Design review of a nanobody against a Pseudomonas phage tail assembly chaperone

The target is a phage tail assembly chaperone from Pseudomonas, possibly just one domain of it: MVARPSLNISLISALTVSTAEASARKAEAIERAWRSKMLESTQWLVIRDNEEMDMGEGTTLSAEQFKELLAYRQGLRDWPSTADFPNAEYRPVEPGWLEPVLQEHK

The starting nanobody, numbered sequentially along its chain rather than by an antibody scheme, is: QVQLVESGGGLVRPGGSLRLSCAASGSIASINLMGWYRQAPGKQRELVARILSNGVTGYADSVKGRFTISRDNAKNAVYLQMNSLKPEDTAVYYCNAFRLYPPPKDYWGQGTQVTVSS

Predicted complex (target, then binder):
């Protein structure tokens, strides 16, 4: 039987669209989970800086590092609204000092 | 662009008070952090007080209990109430606003002189 070519093409096209939609939703879920993890893992730095300021003994982060932290966390909050979301290549860039600080806290 | 206009500096005797004001205008919607820095002759500029958009404040140790920062969001202004002033508080005071919306950027006022002297 010559399968109706348009039907076979339509089934292939529908499956291809459904697979692409599933992959896009998976990428979005990954990026939202990563964003949430990074916001959670960095929250203690904001809390510590505020507590150190309240105690008046100086802060572990410099004023410039604290601004960089706030800017990075804002980038994380905005990530799902950016044009490049959910492409992981274009994630907000973290400050270079951050990863060592997070590892010390483990 | 954000413009900051400072006022309230002056000459005061030790133990006196001053209130600094800083009005922000321009593209202010993304300002998350405002504050006051000061620079005395021969010294580095130092953070004096800061206030986040959620109202959380912080102070340098040398001014804690004497200075109070506050923010009036309706007027887009920040204030520094300075009480029990000491000669060591003599400096040029600069208003600072930090915009978090990309690209992040610092904005600075021109400075207002505070002199505490007998």
């Amino acid at each position: 039987m010559v399968a109706r070519p348009s039907l076979n093409i339509s089934l292939i096209s529908a499956l291809t669209v459904s697979t692409a939609e599933a992959s896009a939703r998976k990428a979005e879920a990954i990026e939202r989970a990563w964003r949430s993890k990074m916001l959670e893992s960095t929250q203690w730095l904001v809390i510590r800086d505020n507590e150190e300021m309240d105690m008046g003994e100086g802060t572990t982060l410099s004023a410039e590092q604290f601004k960089e932290l706030l800017a990075y966390r804002q980038g994380l909050r905005d990530w799902p609204s950016t044009a490049d979301f959910p492409n992981a290549e274009y994630r907000p860039v973290e400050p270079g000092w951050l990863e060592p600080v997070l590892q010390e806290h483990k | 662009q954000v413009q900051l206009v400072e006022s309230g500096g002056g000459l005061v005797r030790p133990g006196g008070s001053l209130r600094l004001s800083c009005a922000a205008s321009g593209s202010i919607a993304s300002i998350n952090l405002m504050g006051w820095y000061r620079q005395a002759p021969g010294k580095q500029r130092e953070l004096v007080a800061r206030i986040l958009s959620n109202g959380v404040t912080g102070y340098a140790d040398s001014v804690k209990g004497r200075f109070t920062i506050s923010r009036d969001n309706a007027k887009n202004a920040v204030y520094l109430q300075m009480n029990s002033l000491k000669p060591e508080d003599t400096a040029v005071y600069y208003c600072n606003a930090f915009r978090l919306y990309p690209p992040p950027k610092d904005y600075w006022g021109q400075g207002t002189q505070v002199t505490v002297s007998s």

All structures and outcomes here are computed predictions about the binding interface, not measurements.

Trial 1 changes F to H at position 98, in the nanobody's CDR3, and is disfavored by the calculation. In the starting design, which is the initial template, F98 lies against the target's K67. With histidine there, the complex cannot be modelled reliably. A lysine has a long hydrocarbon stem beneath its charge, and a phenyl ring probably covers that stem better than a smaller, more polar ring does.

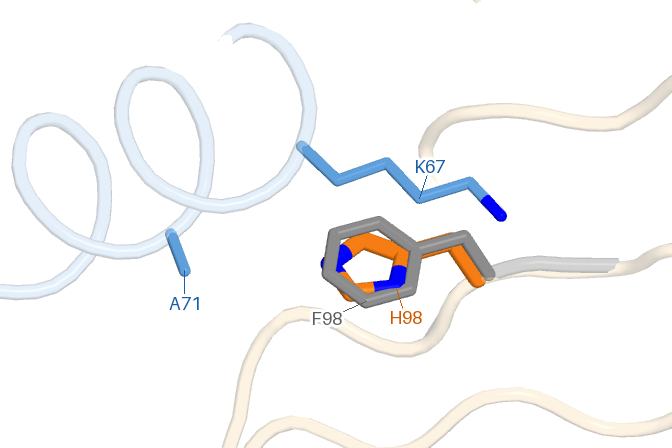
F to H at position 98 near the target's K67 and A71, with the old side chain in gray, the new one in orange and target residues in blue. Dashes in these pictures mark polar contacts in a single prediction; a bond that most other predictions lack is treated as absent in the text.

Trial 2 changes P to G at position 103, also in CDR3, and the calculation favors it strongly. Neither residue keeps a consistent contact with the target, so contacts do not explain the gain. Proline restricts the backbone and glycine frees it, which may let the loop settle more comfortably. The design with G103 becomes the template.

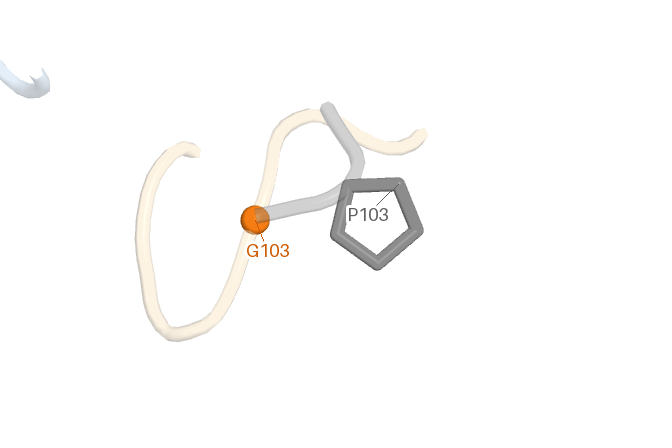
P to G at position 103, with no target residue near enough to show.

Trial 3 combines R to D at position 50, in CDR2, with P to M at position 104, in CDR3. The pair is expected to hurt badly. In the template, the nanobody's R50 forms a salt bridge with the target's D49, hydrogen bonds to its N50 and rests against its M53 and F66, while P104 sits on the target's A71. The variant docks differently, with D50 engaging the target's S23 and R25, and M104 meeting its I30. Placing an acid opposite D49 is a plausible cause, though the two substitutions are not separated here.

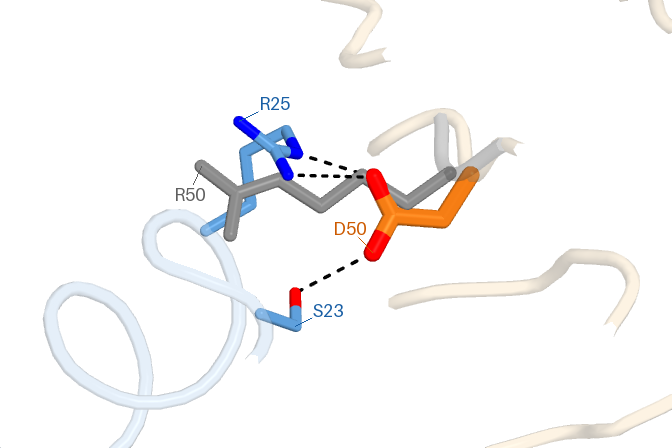
R to D at position 50 with the target's S23 and R25, the old binder laid onto the new pose.

In trial 4, F to W at position 98 comes with D to I at position 106, and the result is heavily disfavored. Both of these CDR3 positions attend to the target's K67 in the template, F98 through nonpolar contact and D106 through a salt bridge. The variant has no dependable placement on the target. Isoleucine cannot pair with a charge, and tryptophan may be too bulky for the space, but either or both could be responsible.

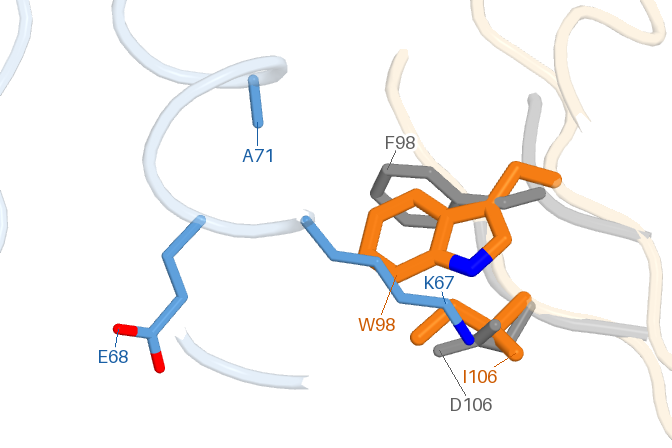
F to W at position 98 and D to I at position 106, laid onto the earlier pose near the target's K67, E68 and A71.

Trial 5 makes two CDR2 substitutions, R to Y at position 50 and L to H at position 52, which together are expected to hurt a great deal. The template's L52 only grazes the target's N50, whereas its R50 reaches across the target's D49, N50, M53 and F66. The prediction settles on no trustworthy arrangement for the variant. Tyrosine cannot replace the salt bridge, which makes position 50 the likelier cause, although the histidine may contribute.

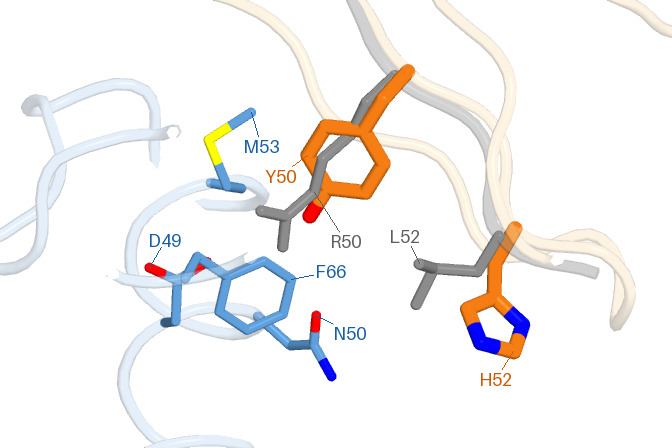
R to Y at position 50 and L to H at position 52, laid onto the earlier pose near the target's D49, N50, M53 and F66.

Trial 6 tests R to E at position 50 alone, and the calculation disfavors it. The nanobody again shifts to another pose, where E50 hydrogen bonds to the target's S23 and forms a salt bridge with its R25. These new interactions apparently do not repay the loss of those around the target's D49. Reversing this one charge is enough to displace the modelled binder.

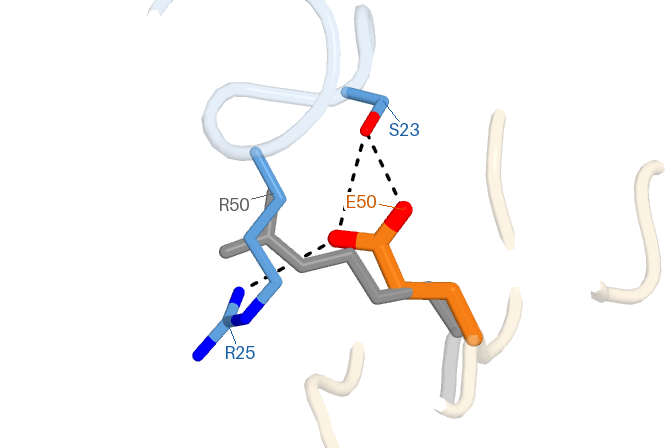
R to E at position 50 with the target's S23 and R25, the old binder laid onto the new pose.

Trial 7, P to R at position 104, is strongly disfavored. The proline rests on the target's A71, a small nonpolar spot on a helix, and with arginine the binding mode becomes uncertain. A long, charged side chain seems poorly suited to such a close approach to an alanine.

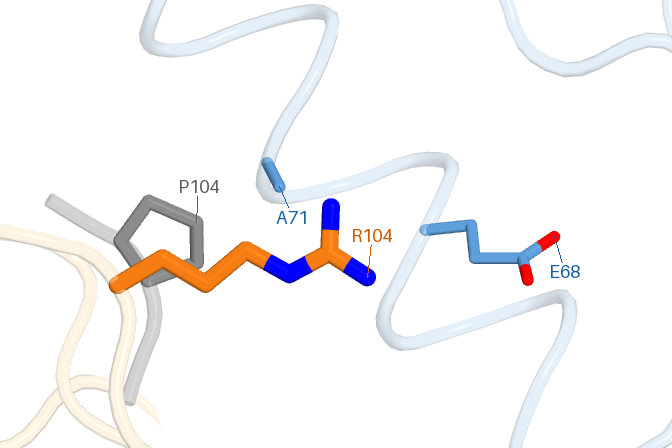
P to R at position 104, beside the target's E68 and A71.

Trial 8 changes L to I at position 100, in CDR3, and is expected to hurt considerably. Isoleucine touches the same target residues as leucine, L70, A71 and Q74, and the framework's K64 even gains contact with the target's D54. The contacts therefore do not account for the loss. Isoleucine branches closer to the backbone, which may compromise the fit or the shape of the loop.

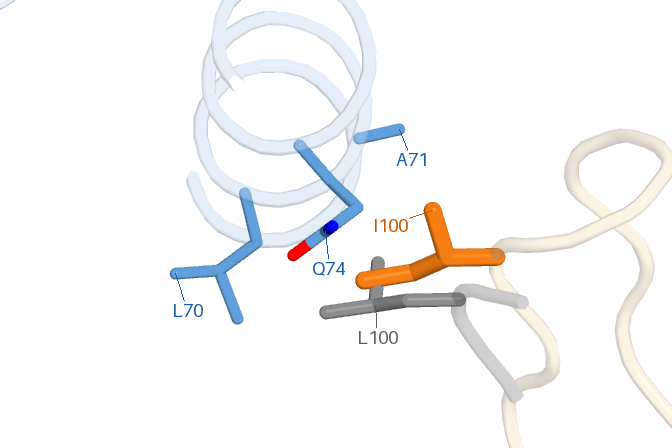
L to I at position 100, with the target's L70, A71 and Q74.

Trial 9 pairs N to D at position 32, in CDR1, with P to V at position 104, and is favored by the calculation. Position 32 has no persistent target contact before or after. V104 takes over the proline's contact with the target's A71, consistent with a compact nonpolar residue suiting that spot. Meanwhile, the nanobody's L33 loses its contact with the target's K67, and its Y37 loses a hydrogen bond to the same lysine. The contacts give no clear reason for the gain, and neither substitution can be credited alone. Both enter the template.

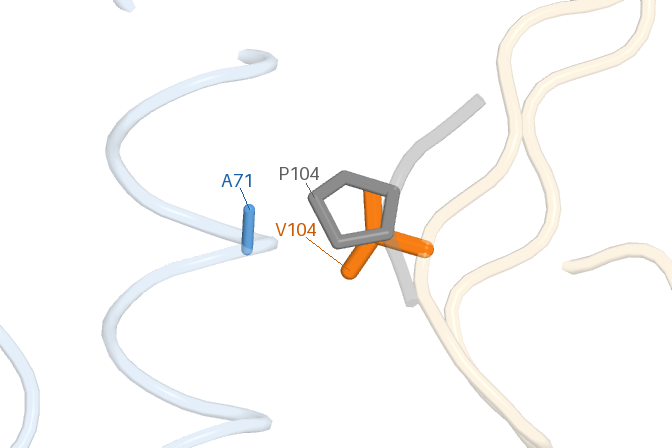
P to V at position 104, next to the target's A71.

Trial 10 changes L to F at position 52 and is expected to help. Where leucine merely brushes the target's N50, phenylalanine lies against its F66. The larger ring probably improves coverage of an aromatic surface that the nanobody's R50 also touches. F52 is carried forward in the template.

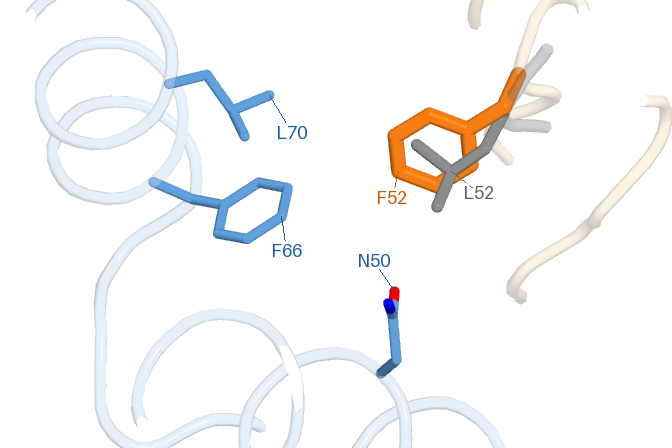
L to F at position 52, with the target's N50, F66 and L70.

Trial 11, Y to F at position 59 in CDR2, leaves the calculation essentially unchanged. Either ring makes only glancing contact with the target's M53, so the tyrosine hydroxyl appears to add little at the interface. The template keeps Y59.

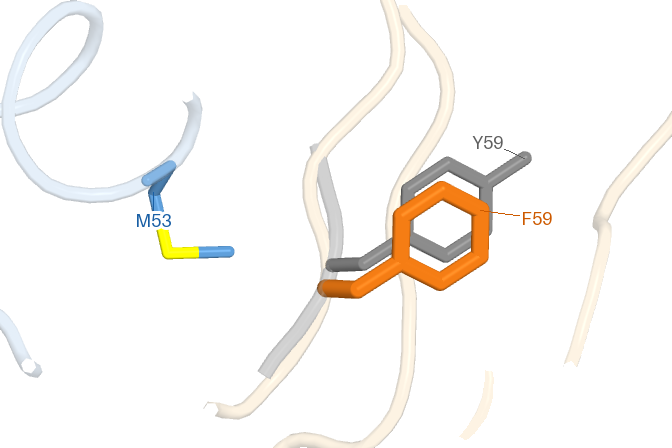
Y to F at position 59, near the target's M53.

Trial 12 changes R to S at position 50, and the calculation disfavors it by a wide margin. The nanobody adopts a different pose, with S50 just skimming the target's T19 and A22. Serine brings no negative charge, so repulsion from the target's D49 cannot be the whole explanation at this position. The arginine's own charge and reach seem to hold the binder at its site.

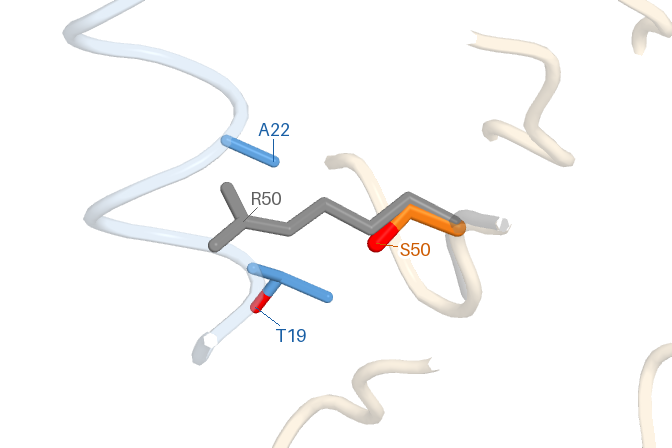
R to S at position 50 with the target's T19 and A22, the old binder laid onto the new pose.

Trial 13 joins G to V at position 58, in CDR2, with Y to K at position 101, in CDR3. A large loss is expected. In the template, G58 lightly touches the target's M53 and Y101 leans on its D78, but the variant cannot be placed with confidence. Lysine might look a natural partner for that aspartate, yet no benefit shows in this combination. Valine may crowd the space at position 58, or the tyrosine ring may be missed, and the trial cannot distinguish these.

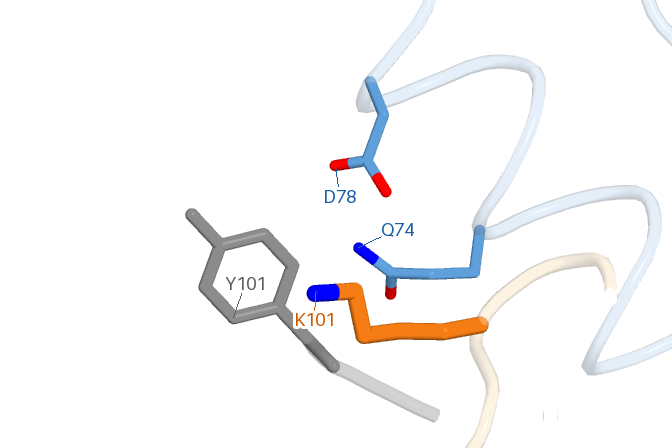
Y to K at position 101, laid onto the earlier pose near the target's Q74 and D78.

In trial 14, A to S at position 29 is about neutral. This CDR1 position makes no lasting contact with the target as either residue, so the added hydroxyl has no evident partner there. A29 stays in the template.

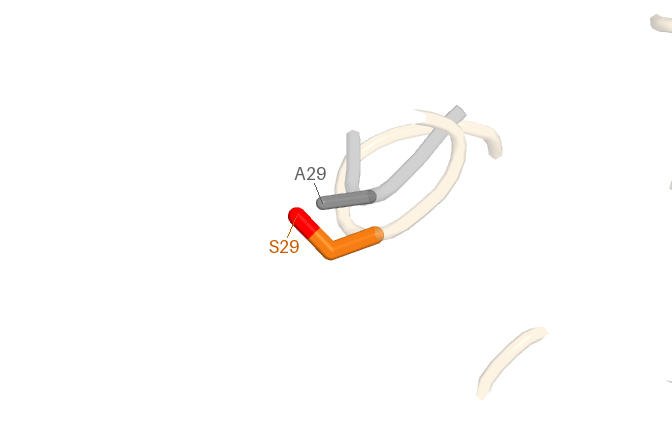
A to S at position 29, with no target residue close enough to draw.

Trial 15 changes L to M at position 100 and is expected to hurt. Methionine keeps the contacts with the target's L70 and Q74 but gives up the one with A71. Taken with the isoleucine result, this suggests that the patch selects for leucine's particular shape, and that similar size and hydrophobicity are not enough.

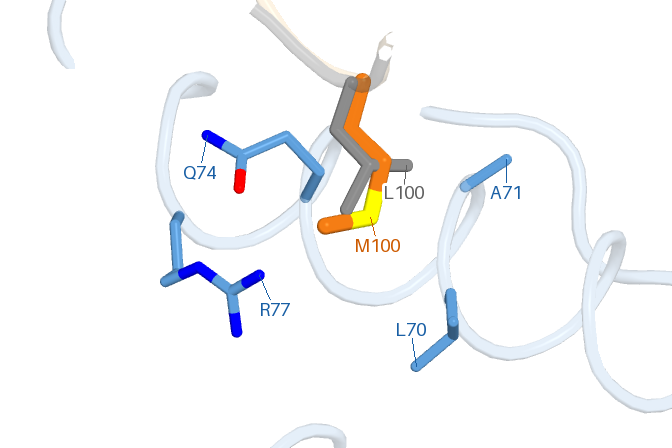
L to M at position 100, with the target's L70, A71, Q74 and R77.

Trial 16, F to S at position 98, is sharply disfavored by the calculation. Serine hydrogen bonds to the target's K67 in place of the ring's nonpolar contact, and the nanobody's L33 and Y37 regain their interactions with that lysine. However, F52 slides from the target's F66 to its L70, L100 loses the target's Q74, and V104 leaves its A71. The phenyl ring seems to set how the surrounding interface sits, and extra hydrogen bonds do not compensate for removing it.

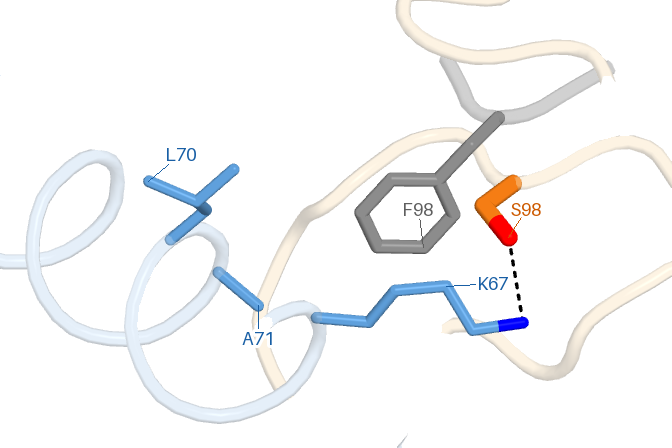
F to S at position 98, with the target's K67, L70 and A71.

The best design is the template from trial 10, carrying N to D at position 32, L to F at position 52, P to G at position 103 and P to V at position 104. The calculation strongly favors it over the start, and its interface is predicted with confidence. Its sequence is: QVQLVESGGGLVRPGGSLRLSCAASGSIASIDLMGWYRQAPGKQRELVARIFSNGVTGYADSVKGRFTISRDNAKNAVYLQMNSLKPEDTAVYYCNAFRLYPGVKDYWGQGTQVTVSS

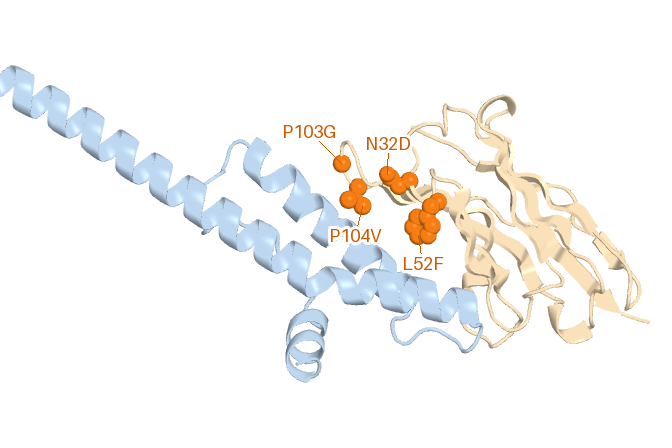
The whole final complex, with the target in pale blue, the nanobody in pale orange and the side chains that differ from the start as orange spheres.

On this largely helical site, the predictions favor arginine at nanobody position 50, pairing with the target's D49 and reaching its N50, M53 and F66, with phenylalanine at position 52 also covering F66. They favor enclosing the target's K67 with the nanobody's F98 ring, a hydrogen bond from N96 and a salt bridge from D106. Further along the target's helix, they prefer leucine at position 100 against L70, A71 and Q74, and accept a compact nonpolar residue, valine or proline, at position 104 over A71. Glycine is much preferred to proline at position 103, despite making no regular contact.

Other modelled contacts are less well tested. The nanobody's Y101 meets the target's D78, while in the framework Y37 and L47 rest on the target's A63, D61 touches its G56 and K64 hydrogen bonds to the backbone of its D54. The nanobody's D106 also lies near the target's like-charged E64, a possible cost that no trial isolates.

The predictions argue against replacing the nanobody's R50 with an acidic or small residue, putting a polar side chain at position 98, placing arginine at position 104, or making even conservative substitutions at position 100.